# Side-chain swaps in an antibody Fv against McrB

The target is the mitomycin resistance protein McrB from Streptomyces lavendulae.

Target sequence: MTSSDGSDLTTLVNVGRSVARYFERIGITEIAQLRDRDPVELYERMSAAFGQRLDPCLLDTVMSAVDQAEGLPARPWWHYTPERKRLLAGEGHDRAGGTAGEGTA

Starting Fv, numbered sequentially along each chain: VH: QVQLVQSGAEVKKPGASVKVSCKASGYYFRTFYINWMRQAPGQGLEWMGWINPADGKTTYADKFQGRVTFTLDTSISTAYMELSRLRSDDTAVYYCARGFNPRPRSPLAKWGQGTLVTVSS VL: DVVMTQSPLSLPVTLGQPASISCRSSQSLLHSDGNNYLHWYLQKPGQSPQLLIYLASIRRWGVPDRFSGSGSGTDFTLKISRVEAEDVGVYYCMQTLQEPYTFGQGTKLEIK

Predicted starting complex, target first:
């Protein structure tokens, strides 16, 4: 990890070129831009930008990236899978209520 | 900007109930646990419990079990804390706070402005 | 319940001098994941608490580097290398290892 917060996203654990392209599509090119971000919101923006629901395991990687940008220890992405599954378990119910039409960001 | 905006100050009589709201903005409400704390005048902080907006699961500190209820209205991104059978020693500023990651042990990085609840006869 | 004990409870400091606050827990805060679930907050007068240090030693982004945290297990320390006027307030340690989550009593830092 470099001391520069503007370093290339691919210096983060779990973030290769393809994951970096998902971030880039939504305007995130530097590690500092991940601070204070909602990983679920980022994943949903990525899906919208590509016009389809992306692989849910991408959310595991996004959670890892946001943690690392906050300074938390790097962990393999699959360590995030249980939490991602809990976050998405109410997808059908919460997704309709959490979209742009109802007081969401 | 992530914000947690709480309802305004309340004055209650002993035996009544109070319901404090915490409206979240700037992020997807379901991502992060909402914790509730209180702080009596001139005193330290006390954790009351949390609610997970993703599945509605709650945990209450034993001291408040049976008197406190956390609820959600996900359609307006709002969490509620209701405390019943109020006593004068429930007079405090009540805070909601959000973790900065989706885990229950997350440090609490975003706090509401606090809601003063005064219980007096 | 895990009891969190801070010392001192009142800390008058000369501007520009170092300050040190101790937090001790009745049980180890070291989790099997290798992290100590101990966090430090500052509550400035009239404000909500703000997170300074988490997991014992990680400084929250935007917190000045004069703040540092250290310790493991049951003994933790928050240090301020040179106290500034804006550092006035009450400092709390908090554990989130075991429910109920608990805070120390607070340390009121004042400029003397």
């Amino acid at each position: 990890m470099t001391s520069s917060d503007g370093s290339d996203l691919t210096t983060l654990v779990n973030v290769g070129r393809s994951v970096a392209r998902y971030f880039e599509r939504i305007g995130i090119t530097e590690i500092a831009q991940l601070r204070d971000r909602d990983p679920v919101e980022l994943y949903e923006r990525m899906s919208a930008a590509f016009g389809q629901r992306l692989d849910p395991c991408l959310l595991d990687t996004v959670m890892s990236a946001v943690d690392q940008a906050e300074g938390l220890p790097a962990r393999p992405w699959w360590h995030y899978t249980p939490e991602r599954k809990r976050l998405l378990a109410g997808e059908g119910h919460d997704r309709a209520g959490g979209t742009a039409g109802e007081g969401t960001a | 900007q992530v914000q947690l905006v709480q309802s305004g100050a309340e004055v209650k009589k002993p035996g009544a109930s109070v319901k404090v709201s915490c409206k979240a903005s700037g992020y997807y409400f379901r991502t992060f646990y909402i914790n509730w704390m209180r702080q009596a005048p001139g005193q330290g902080l006390e954790w009351m419990g949390w609610i997970n907006p993703a599945d509605g699961k709650t945990t209450y500190a034993d001291k408040f079990q049976g008197r406190v209820t956390f609820t959600l209205d996900t359609s307006i991104s709002t969490a509620y804390m209701e405390l019943s059978r109020l006593r004068s020693d429930d007079t405090a500023v009540y805070y909601c706070a959000r973790g900065f990651n989706p885990r229950p042990r997350s440090p609490l990085a975003k706090w509401g402005q606090g809601t003063l609840v005064t219980v007096s006869s | 319940d895990v009891v969190m004990t801070q010392s001192p409870l009142s800390l008058p400091v000369t501007l520009g001098q170092p300050a040190s606050i101790s937090c001790r827990s009745s049980q180890s805060l070291l989790h099997s994941d290798g992290n100590n679930y101990l966090h430090w907050y500052l509550q400035k007068p009239g404000q909500s608490p703000q997170l300074l240090i988490y997991l014992a030693s990680i400084r929250r982004w935007g917190v000045p580097d004069r703040f540092s945290g250290s310790g493991s297990g049951t003994d933790f320390t928050l240090k301020i290398s040179r106290v500034e006027a804006e550092d006035v307030g009450v400092y709390y340690c908090m554990q989130t290892l075991q429910e109920p989550y608990t805070f120390g009593q607070g340390t009121k830092l004042e400029i003397k």

All structures and binding outcomes here are computed predictions, not measurements.

## Trial 1: VH N52F and F100L

What comes of putting phenylalanine into CDR-H2 while trading one for leucine in CDR-H3?

Result: The pair scores above the start and becomes the incumbent. VH N52 has no stable partner, whereas F52 lies against helical target residues R86 and L87. VH L100 touches target E70, as F100 does. The added nonpolar contact plausibly helps, though neither swap is tested alone.

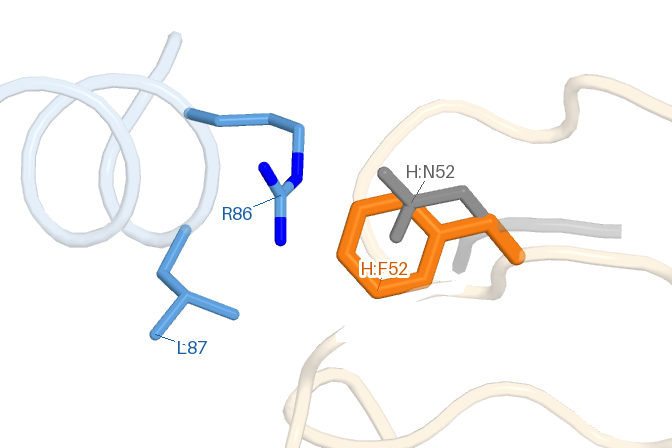
VH N52F beside target R86 and L87, with the old side chain gray, the new one orange and target residues blue. Only one of the repeated predictions is pictured each time, with dashes for its possible hydrogen bonds; the description keeps to bonds found in a majority of the models.

## Trial 2: VH P104D

Can aspartate replace this CDR-H3 proline?

Result: It scores far below the incumbent. VH P104 only grazes target R86, yet with aspartate the Fv cannot be placed reliably. Proline's rigid ring may hold the loop in shape.

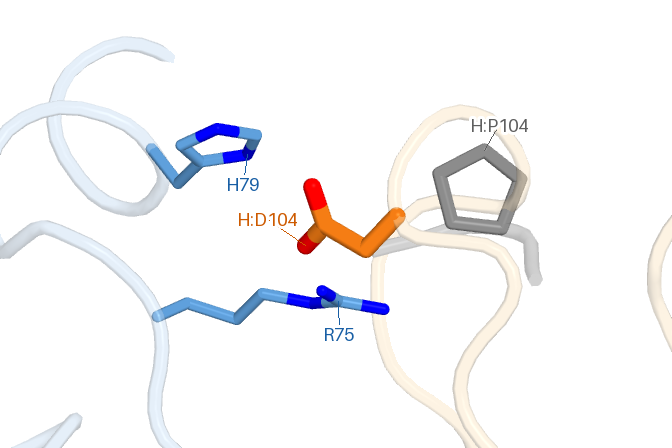
VH P104D near target R75 and H79, with the old binder overlaid on the new pose.

## Trial 3: VH K57D

Does reversing a charge in CDR-H2 matter?

Result: The swap scores about level with the incumbent and is not kept. Neither lysine nor aspartate makes lasting contact with the target, which may explain the tie, although the pose shifts.

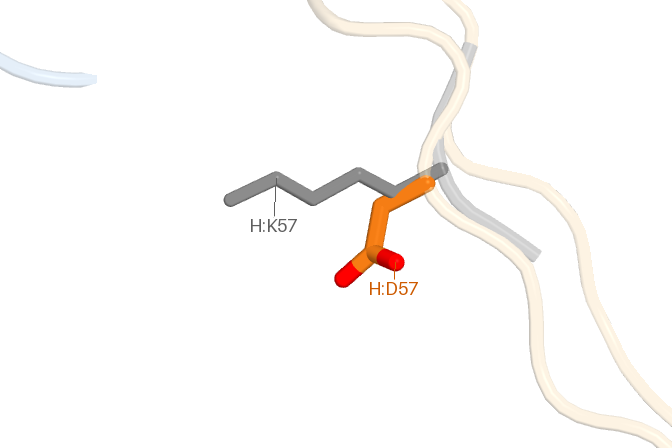
VH K57D, with no target residue close enough to draw.

## Trial 4: VH Y28K and F29H

What if two CDR-H1 aromatics become lysine and histidine?

Result: The pair roughly ties with the incumbent, which stays. VH K28 keeps tyrosine's backbone hydrogen bond to target D38, gives up contact with target V40 and adds a salt bridge to target E44. VH position 29 has no steady partner either way. Gains and losses may cancel.

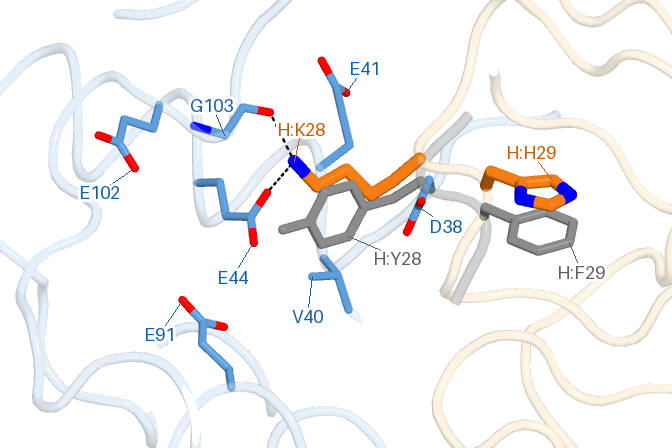
VH Y28K and F29H, with target residues including D38, V40 and E44.

## Trial 5: VH T31N and F52Y

How do asparagine in CDR-H1 and tyrosine in CDR-H2 fare together?

Result: They score below the incumbent. VH T31 hydrogen-bonds to target D38 and touches V40; asparagine loses both and meets target L87 in a shifted pose. The VH 52 ring leaves target R86 and L87 for E91 and G92. Either swap could be responsible.

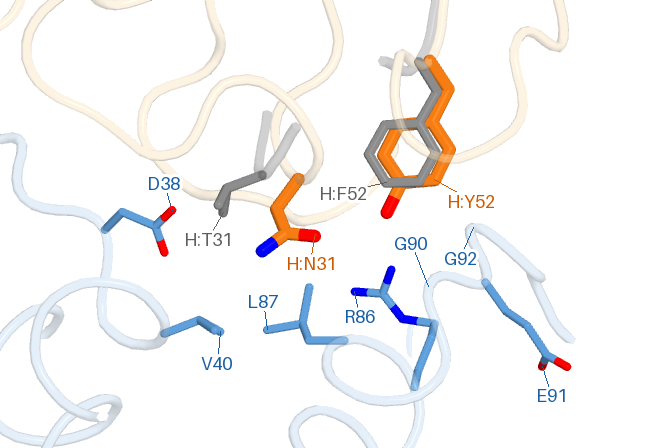
VH T31N and F52Y near target D38, V40, R86, L87 and E91, with the old binder overlaid on the new pose.

## Trial 6: VH F32Y

What does adding a hydroxyl to this CDR-H1 ring do?

Result: Tyrosine scores far below the incumbent. VH F32 rests against target D38, but the variant yields no trustworthy pose. Perhaps the hydroxyl lacks room or a hydrogen-bonding partner.

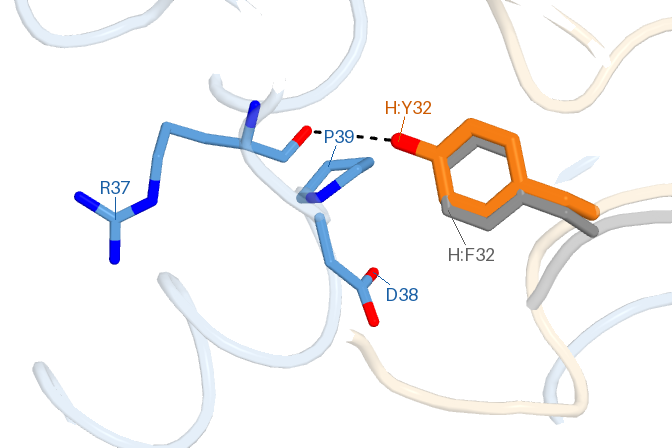
VH F32Y beside target R37, D38 and P39.

## Trial 7: VL N35L

How does leucine compare with asparagine in CDR-L1?

Result: Leucine scores above the incumbent and is carried forward. VL N35 hardly reaches P73 in a target loop, while L35 settles against it. A nonpolar side chain probably suits the proline ring, enough to outweigh contacts lost elsewhere.

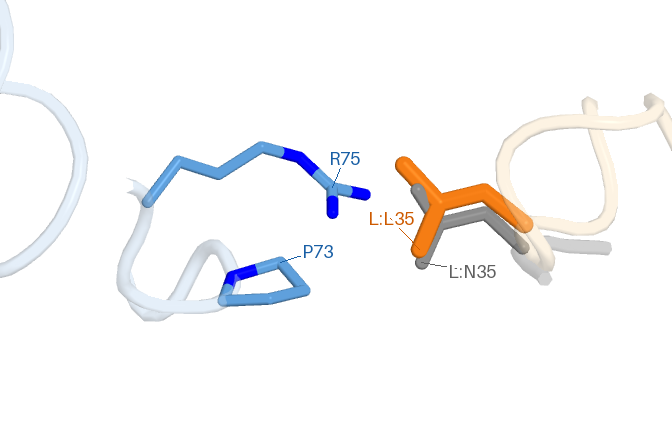
VL N35L beside target P73 and R75.

## Trial 8: VH Y28E

What happens with an acid at this CDR-H1 position?

Result: The variant scores about the same, so the incumbent remains. Like tyrosine, VH E28 touches target V40 and makes the backbone hydrogen bond to target D38. That bond also survives with lysine, which may explain the position's tolerance.

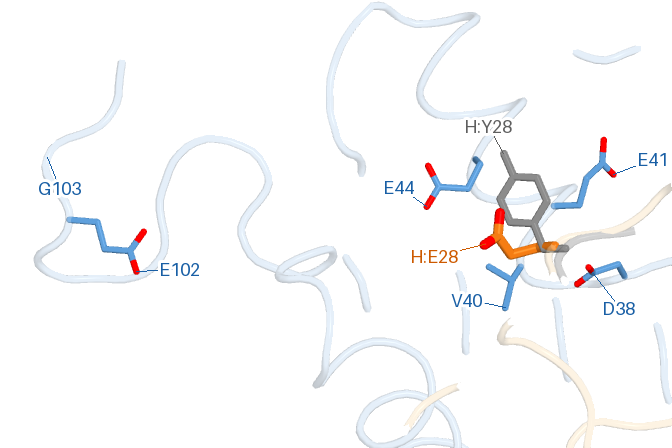
VH Y28E near target D38, V40, E41 and E44.

## Trial 9: VH T31L and VL I58L

What follows from placing leucine in both CDR-H1 and CDR-L2?

Result: Together they score far below the incumbent. Beforehand, VH T31 hydrogen-bonds to target D38 and VL I58 touches target G71; afterward, no dependable complex emerges. Losing threonine's hydroxyl is a plausible cause, but the VL swap may contribute.

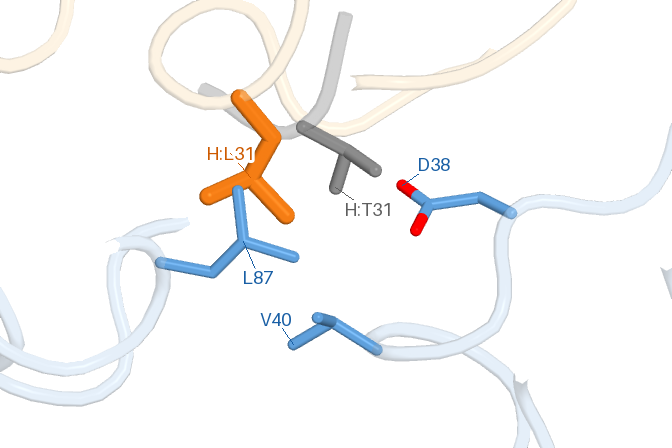
VH T31L near target D38, V40 and L87.

## Trial 10: VH K57E

Does glutamate in place of this CDR-H2 lysine make a difference?

Result: It scores slightly above the incumbent and is kept. Where lysine has no regular partner, VH E57 forms a salt bridge with target R86. Aspartate makes no such bridge in trial 3, so glutamate's extra carbon may supply the reach.

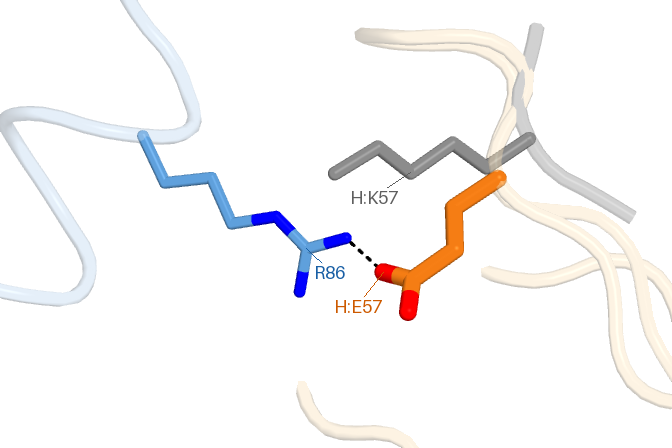
VH K57E beside target R86.

## Trial 11: VH K110H and VL L35Y

What about histidine in CDR-H3 with tyrosine in CDR-L1?

Result: The pair scores roughly even with the incumbent and is set aside. At VH 110, a salt bridge to target D36 becomes a hydrogen bond. VL Y35 retains contact with target P73, adds L72 and hydrogen-bonds to the backbone of target G71. A tie like this can hide opposing effects.

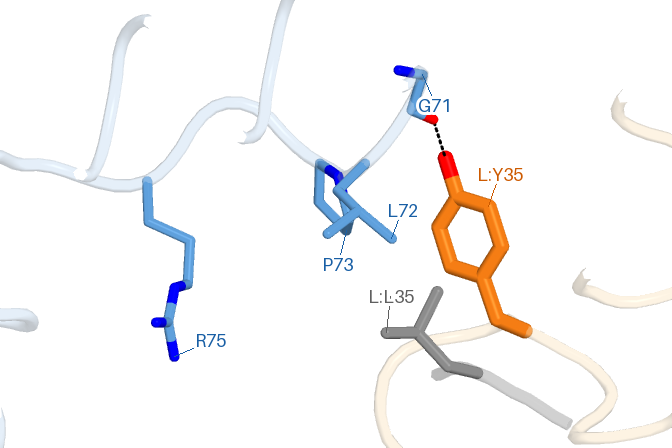
VL L35Y with target G71, L72, P73 and R75.

## Trial 12: VH R103I

Can a branched hydrocarbon stand in for this CDR-H3 arginine?

Result: Isoleucine scores far below the incumbent. VH R103 forms salt bridges with helical target residues D67 and E83. Isoleucine only touches E83, and the pose moves, suggesting that the charge pairing anchors the Fv.

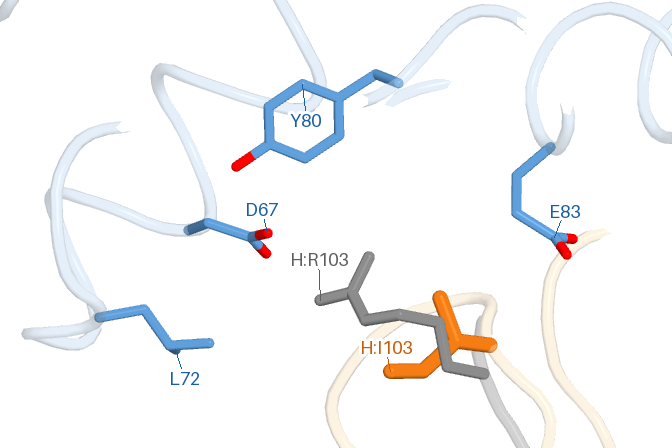
VH R103I among target D67, L72, Y80 and E83.

## Trial 13: VL L35Y

How does the CDR-L1 tyrosine fare alone?

Result: Alone, it scores below the incumbent. It meets target P73 as leucine does, without the extra contacts it makes in trial 11. Elsewhere, VL Y54 loses a hydrogen bond to target E70. The larger ring may disturb the fit, and VH K110H may compensate in the earlier pair.

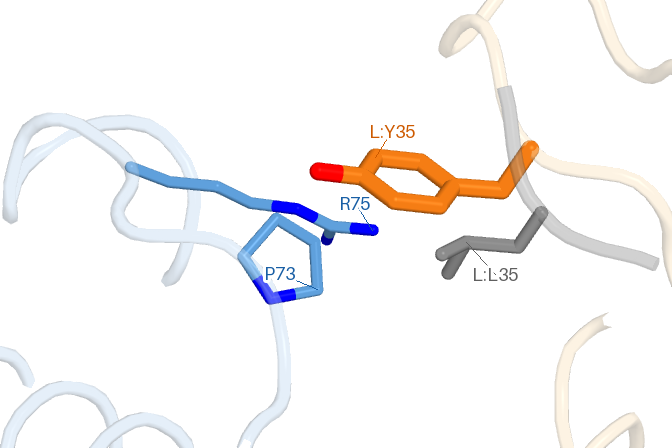
VL L35Y beside target P73 and R75.

## Trial 14: VH F52Y

And what of the CDR-H2 tyrosine by itself?

Result: This swap scores below the incumbent. VH F52 contacts both target R86 and L87, whereas tyrosine keeps only R86. VH P102 also loses target L87. The hydroxyl seems poorly suited to this nonpolar patch.

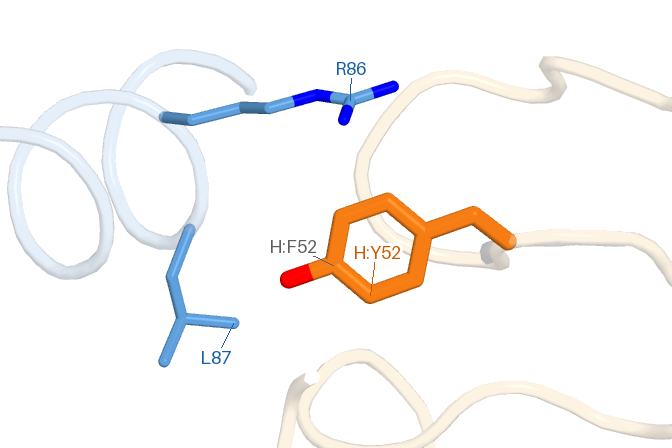
VH F52Y beside target R86 and L87.

## The resulting design

The best design, from trial 10, carries VH N52F, K57E and F100L with VL N35L. It scores far above the start, and its interface is predicted with confidence.

Final sequence: VH: QVQLVQSGAEVKKPGASVKVSCKASGYYFRTFYINWMRQAPGQGLEWMGWIFPADGETTYADKFQGRVTFTLDTSISTAYMELSRLRSDDTAVYYCARGLNPRPRSPLAKWGQGTLVTVSS VL: DVVMTQSPLSLPVTLGQPASISCRSSQSLLHSDGLNYLHWYLQKPGQSPQLLIYLASIRRWGVPDRFSGSGSGTDFTLKISRVEAEDVGVYYCMQTLQEPYTFGQGTKLEIK

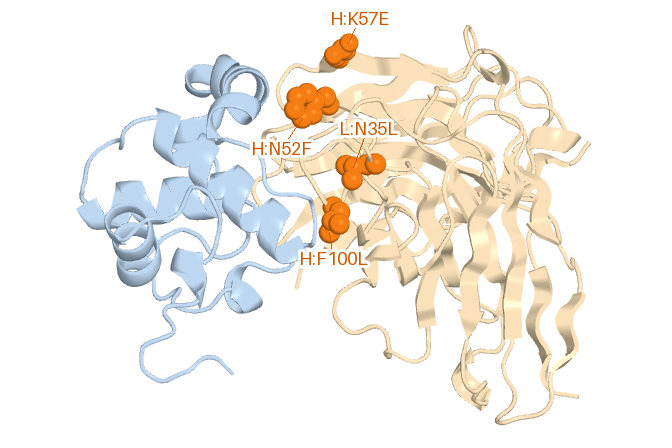
The final complex, with the target pale blue, the binder pale orange and side chains that differ from the start as orange spheres.

## What McrB wants from a binder

The predictions favor matched charges: arginine at VH 103 for target D67 and E83 and, more modestly, glutamate at VH 57 for target R86. They also favor nonpolar contact, with phenylalanine at VH 52 against target R86 and L87, and leucine at VL 35 against target P73.

Around target D38, they favor keeping VH F32 and probably the small hydrogen-bonding VH T31, though it is only ever swapped in pairs. VH 28 bonds through the backbone and appears to accept either charge.

For predicted binding, avoid lone swaps to tyrosine at VH 32, VH 52 or VL 35, isoleucine in place of VH R103, and aspartate in place of VH P104, a residue that seems to matter despite scarcely meeting the target.